The target is an AMP-dependent synthetase/ligase domain-containing protein from Verrucomicrobiota, and the chain we work with may be only one domain of it. Enzymes of this family typically use ATP to activate carboxylic acids.

The target's sequence is: MFHRLGDTGYLDADGRLWFCGRKAERVETADGPLYTEQVEPIFNTHADVRRCALIGLGERGRQRPAIVVEPTSWDFVTSSADCRRFARELREIAKRFPHTSGIMLFYFREKFPVDVRHNAKIHRLTLTRWAAEGATGYESDPKR

Our binder is a minibinder of 64 residues, and the first template reads: GFSEKDLKELEPQKEAIEIMFELKEKGKKEKARSLFLSIKSYLKTQNKELGEKFFEAFKDIFFQ

The predicted pose of the binder on its target:
């Protein structure tokens, strides 16, 4: 059970403090920072997204933002064509808001790594390494 | 309430706000709450007073 403590976090029933969208979790792009708490809920509005994580690839201050998606069913991402279609749908959502409009790169993963010590919080560093080390990304609406 | 200036500043988030209420009506409480907090956080980045006003106007709908 979590209790709200203003804008910075929640206190659970065991007295542990949890942050609502950790302050330090951001992607530092050339166009400025993107924050997980502002970005991820936008993509969670897609019916086939169970949850997602904002990650940054490359060097700080010039990171390329990407969204890793855990779909509600793996059936939606069984082929490259399915993934490209899903990425196009996510790109259409991204284009509609000022703070997400630069996000064009999407990854799909059946199961997110979570930190069980922190109430199953998404382990974004693991997702970032996984993406950087050879996962297939799907870029939708690339610069032509 | 929201002034005309406030409404102009909210306009880029109009569709997100509509989706937020739609998710609430469909019983998607966690997604609705997450979107509500996302909109608040973004608005506070742009205009702190507007973000706080947005939160106060709707918090009871999404945190009950």
């Amino acid at each position: 059970m979590f209790h709200r403590l203003g804008d910075t976090g929640y206190l659970d029933a065991d007295g542990r403090l949890w942050f609502c969208g950790r302050k330090a979790e951001r992607v530092e792009t050339a166009d400025g920072p993107l924050y997980t708490e502002q970005v991820e809920p936008i993509f969670n509005t897609h019916a086939d997204v169970r949850r997602c994580a904002l990650i940054g690839l490359g060097e700080r201050g010039r990171q390329r933002p990407a969204i890793v998606v855990e779909p509600t069913s793996w059936d939606f991402v069984t082929s490259s064509a399915d993934c490209r279609r899903f990425a196009r749908e996510l790109r259409e959502i991204a284009k509609r808001f000022p703070h997400t409009s630069g996000i064009m790169l999407f990854y799909f993963r059946e199961k997110f790594p979570v930190d069980v010590r922190h109430n199953a919080k998404i382990h974004r560093l693991t997702l970032t390494r996984w993406a950087a080390e050879g996962a297939t990304g799907y870029e939708s609406d690339p610069k032509r | 309430g929201f002034s005309e200036k406030d409404l102009k500043e909210l306009e880029p988030q109009k569709e997100a706000i509509e989706i937020m209420f739609e998710l609430k009506e469909k019983g998607k409480k966690e997604k609705a709450r997450s979107l509500f907090l996302s909109i608040k956080s973004y608005l506070k980045t742009q205009n702190k007073e507007l973000g706080e006003k947005f939160f106060e106007a709707f918090k009871d709908i999404f945190f009950q």

Where on the target are we looking? At a patch built from helix residues E37, Q38, P41, I42, N44, T45, R96, P98 and H99, strand residues Y10, D12 and W18, and loop residues H46, V49 and F97. It mixes greasy and aromatic surface with an acid, a base and several polar groups. Every structure here is computed, and every effect I report rests on a structure prediction model's score for the interface, not on a measurement. The first template has no pose we can trust, so its contacts can't be read. A mutant becomes the template only if it is predicted to be better.

Estimate whether S41N together with Y42F, neighbors on the binder's helix 3, improves, impairs or maintains binding. The prediction is that the pair impairs it. Neither template nor mutant is placed reliably, so no contact explains the drop. N41 is bulkier than serine, and F42 gives up tyrosine's hydroxyl; either loss of fit or loss of polarity could matter, and the pair can't tell us which.

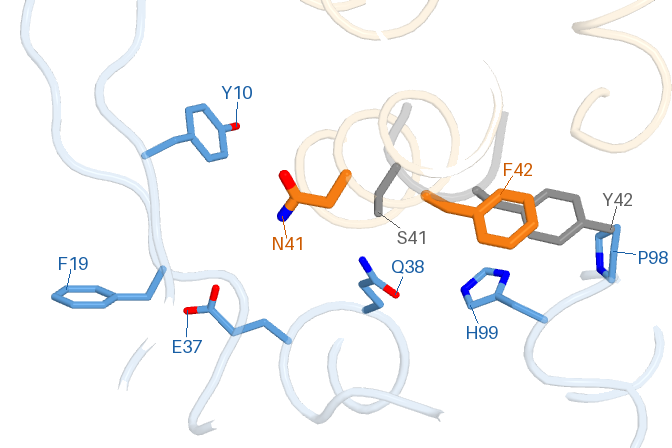
S41N and Y42F on the binder, old side chains gray and new ones orange, near target residues Y10, E37, Q38, P98 and H99 in blue. The close-ups each come from a single predicted structure, whose polar contacts are dashed; the discussion ignores those that don't recur across predictions.

Before I put E15D with L35W on the order sheet, tell me: does it hurt binding to the target? Yes, predicted binding suffers. E15 is on helix 2 and L35 on helix 3, and neither has readable contacts before or after. E15D keeps the negative charge and shortens the side chain, while L35W swaps a medium-sized greasy residue for a large aromatic one. Perhaps the tryptophan is too big, but that is only an inference from size.

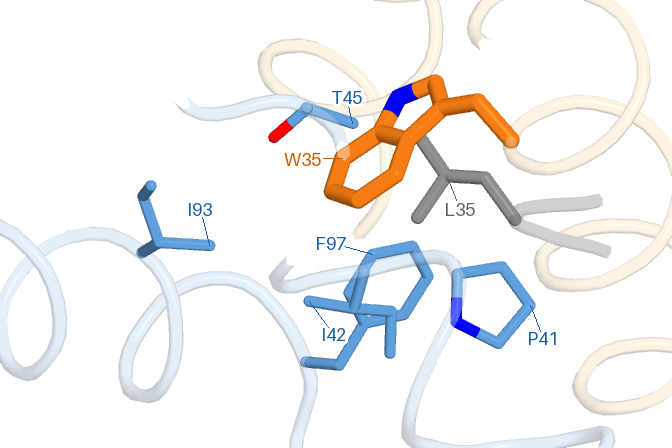
L35W on the binder, near target residues P41, I42, T45, I93 and F97.

Would the E15T, S41M mutant bind the target weaker than the template, or stronger? Weaker, by prediction. T15 on helix 2 loses an acid's charge, and M41 on helix 3 replaces a small polar side chain with a long greasy one. Again there is no dependable pose on either side, so the blame stays shared.

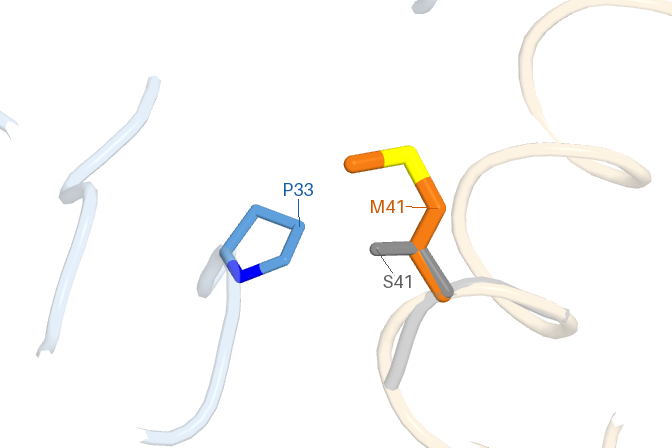
S41M on the binder, with the old binder laid onto the new pose, near target residue P33.

Is the K31T, S34N mutant likely to gain or lose affinity for the target? It is predicted to lose affinity. Both positions are on helix 3, and their contacts can't be read in either model. K31T removes a long, positively charged side chain; S34N exchanges one polar group for a larger one. The lost charge may be the costlier change, though nothing here isolates it.

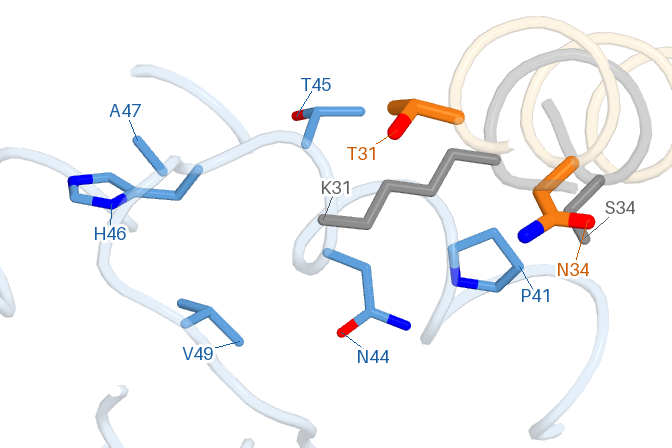
K31T and S34N on the binder, near target residues P41, N44, T45, H46, A47 and V49.

Now K31R with K40Y, again on helix 3: does the pair improve, impair or maintain binding? It most likely maintains it, the model says. R31 keeps the length and positive charge that T31 gave up, which may be why this version holds level. K40Y trades a charge for an aromatic ring at no visible cost, but with no reliable pose we can't say what either residue touches. The template stays as it was.

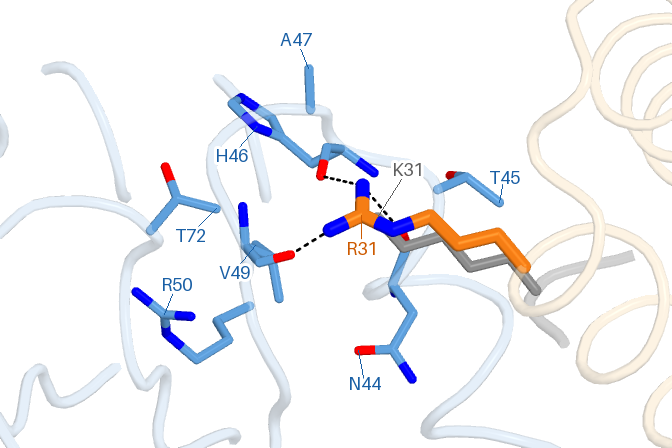
K31R on the binder, near target residues N44, T45, H46, A47, V49, R50 and T72.

Before I order I19L with K40H, does it hurt binding to the target? No, it is predicted to be essentially neutral. I19L, on helix 2, merely reshapes a greasy side chain of the same size. K40H is a second replacement of that helix 3 lysine with little predicted effect, so position 40 looks tolerant. The contacts remain unreadable.

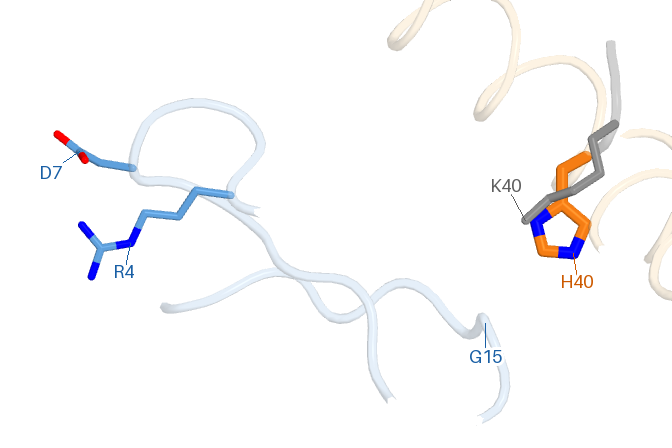
K40H on the binder, near target residues R4, D7 and G15.

Would the T45W mutant, changed near the end of helix 3, bind weaker than the template, or stronger? Weaker, most likely, in the model's view. This substitution stands alone, so the predicted loss belongs to it. Threonine is small and tryptophan is the largest side chain there is, so crowding is a fair guess, though no trusted contact confirms it.

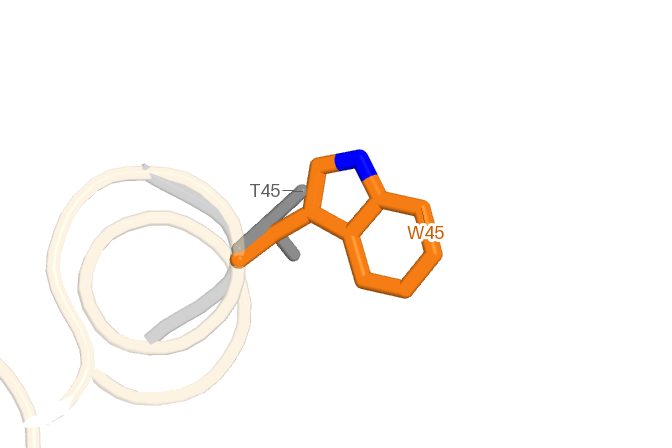
T45W on the binder, with the old binder laid onto the new pose and no target residue close enough to be drawn.

Assess E15D with E25G, both on helix 2: gain or lose affinity? The mutant is predicted to gain affinity, and it becomes the template. It also has a pose we can read. D15 forms a salt bridge with the target's R96 and packs against F97, while G25 makes no lasting contact. Opposite charges suit each other, but E15 was already acidic, so charge alone can't explain the gain. Remember too that E15D appeared earlier beside L35W in a worse mutant. The credit belongs to the pair.

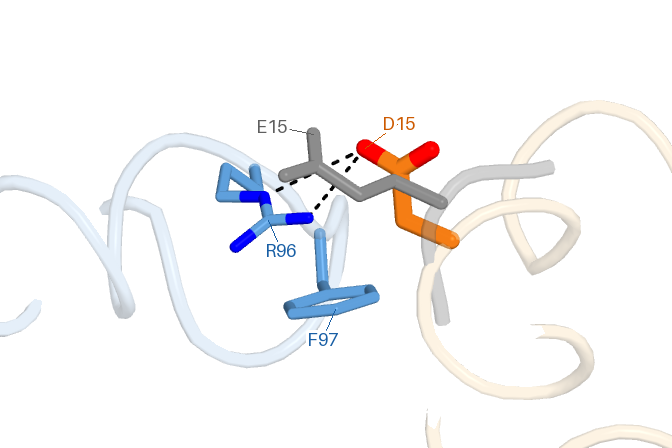
E15D on the binder, near target residues R96 and F97.

With D15 and G25 in the template, does K44P on helix 3 improve, impair or maintain binding? It is predicted to impair it severely. K44 only grazes the target's Y10, so the lost contact is minor, yet the mutant no longer has a dependable pose. Proline disrupts helices, and that probably matters more than the missing lysine.

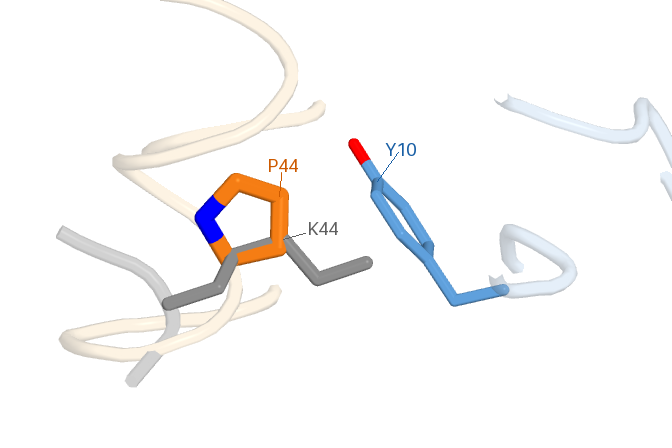
K44P on the binder, near target residue Y10.

Before I put T45Y on the order sheet, does it hurt binding? Yes, predicted binding suffers badly. T45 has just a light touch on the target's Q38, and with Y45 the confident pose is gone. Like W45, Y45 is a large aromatic in place of a small residue, so bulk is again the likely problem.

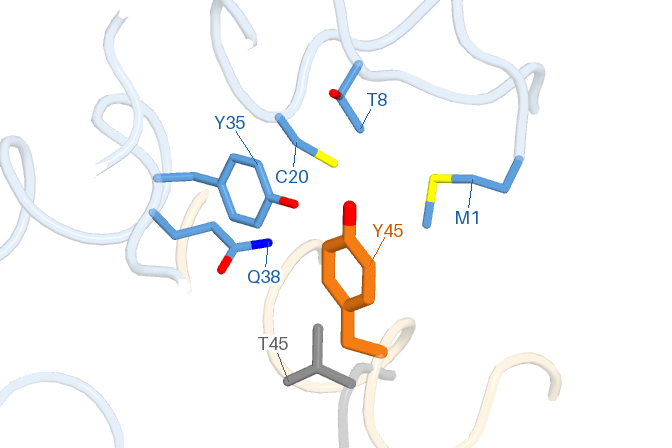
T45Y on the binder, near target residues M1, T8, C20, Y35 and Q38.

Would the Q13M mutant, altered in the loop before helix 2, bind weaker than the template, or stronger? Much stronger, by prediction, and M13 joins D15 and G25 in the template. Q13 lies loosely against the target's F97, P98 and H99; M13 settles firmly against H99. A flexible, greasy side chain probably suits this largely nonpolar, aromatic corner better than a polar amide. Here a single substitution earns the credit.

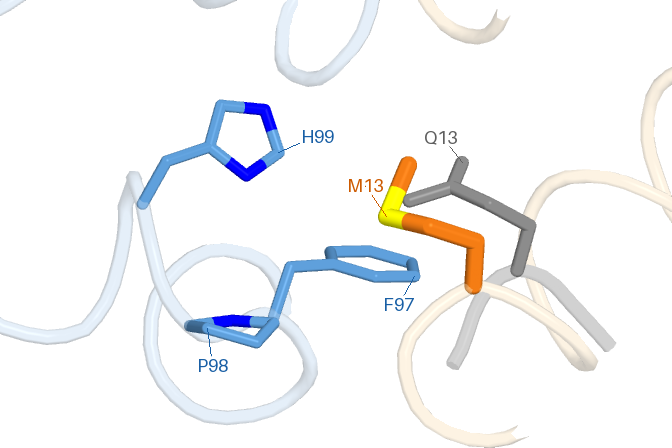
Q13M on the binder, near target residues F97, P98 and H99.

Is A16W with S41N likely to gain or lose affinity? It is predicted to lose a great deal. In the template, A16 on helix 2 packs against F97. S41 on helix 3 hydrogen-bonds to E37 and Q38 through its side chain and to Q38 through its backbone, and packs on both. None of this survives in a pose we can trust. W16 may simply be too large, but N41 changes at the same time.

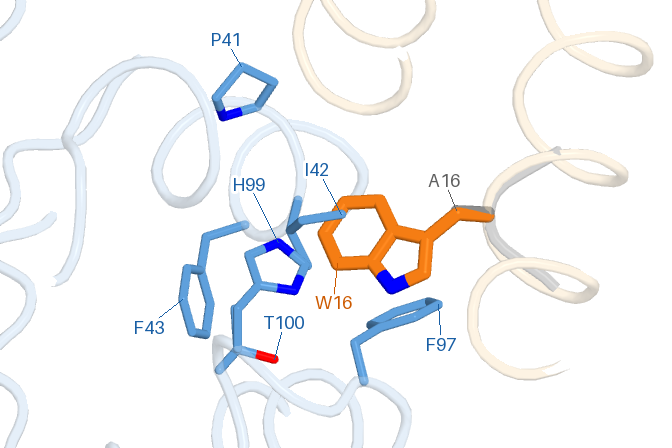
A16W on the binder, with the variant laid onto the earlier design's pose, near target residues P41, I42, F43, F97, H99 and T100.

What of S38A, on helix 3: does it improve, impair or maintain binding? It most likely maintains it, according to the model. S38's side chain hydrogen-bonds to the backbone of Q38, and A38 loses that bond. Both residues pack on Q38 and P41, and M13 picks up F97 as well. The retained packing may offset the lost bond. S38 stays in the template.

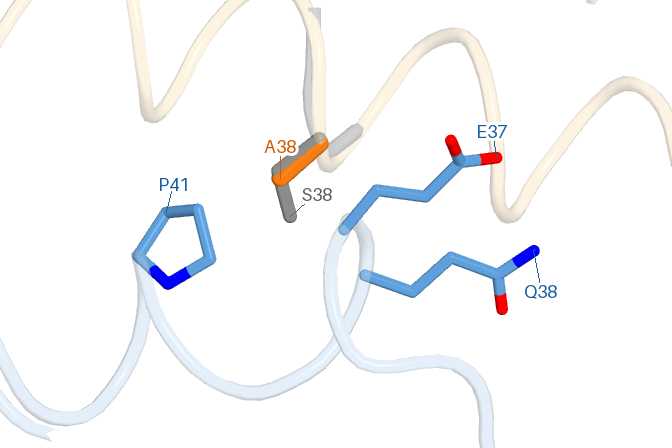
S38A on the binder, near target residues E37, Q38 and P41.

Before I order A16R with S38L, does it hurt binding? Yes, and heavily, by prediction. The contacts of A16 with F97 and of S38 with Q38 and P41 give way to a model with no reliable placement. Both new side chains are much larger than the old ones, so crowding is plausible at either position, or at both.

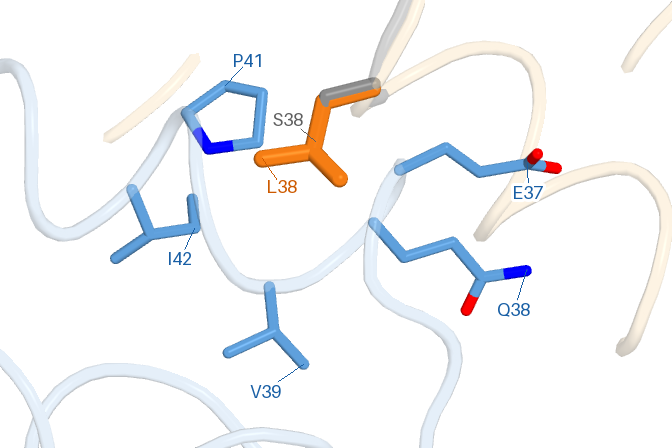
S38L on the binder, with the variant laid onto the earlier design's pose, near target residues E37, Q38, V39, P41 and I42.

Would S41Y with D60G bind weaker than the template, or stronger? Far weaker, the prediction says. Y41 still packs on E37 and Q38 and adds Y10 and C20, and M13 gains F97, but all of S41's hydrogen bonds disappear. More contact surface evidently doesn't guarantee a better score. D60, on helix 4, has no steady contact before or after, though its change can't be excluded as a contributor.

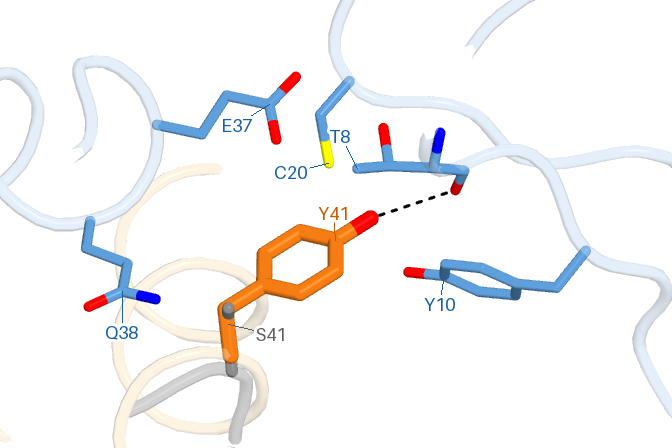
S41Y on the binder, near target residues T8, Y10, C20, E37 and Q38.

Finally, assess M20A with K24F, both on helix 2: gain or lose affinity? The mutant is predicted to gain affinity and becomes the template. Yet neither position holds a steady contact with the target before or after. The pose shifts, and S38 loses its hydrogen bond to the backbone of Q38. The contacts don't explain the gain, and the pair doesn't divide the credit.

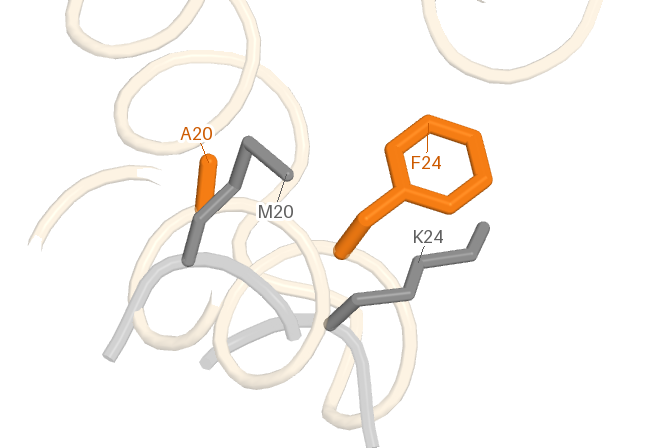
M20A and K24F on the binder, with no target residue close enough to be drawn.

So the best design overall carries Q13M, E15D, M20A, K24F and E25G, and it is predicted to be far better than the starting one: GFSEKDLKELEPMKDAIEIAFELFGKGKKEKARSLFLSIKSYLKTQNKELGEKFFEAFKDIFFQ

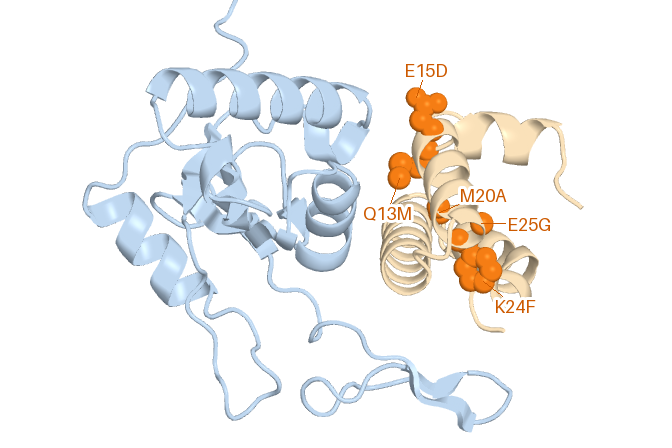
The whole final complex, with the target in pale blue, the binder in pale orange and the side chains that differ from the start as orange spheres.

What, then, does this target want from a binder? Around F97, P98 and H99, the predictions favor a greasy, flexible M13, a small A16 and the aromatic Y42, with P12 against P98. Both bulky replacements at 16 did badly, though each had a partner. Beside them, D15 offers R96 an acid, a choice supported only in combination with E25G.

Along the helix carrying E37, Q38 and P41, small residues are favored. S41 supplies hydrogen bonds, and asparagine, methionine and tyrosine there all came with worse predictions, always alongside another change. At 38, alanine does about as well as serine, while leucine failed in company with A16R. L35 fills the greasy ground of P41, I42 and T45, helped by I19 on T45. K31 hydrogen-bonds to the backbone of N44, and a long, positive side chain seems the safer choice there. R33 and F63 cover W18, and F55 covers Y10.

What should you avoid? Large aromatics at 45, proline at 44, and probably bulk at 16 and 41. And keep an open mind about residues that never touch the target: the M20A, K24F pair is predicted to help, for reasons the contacts don't show.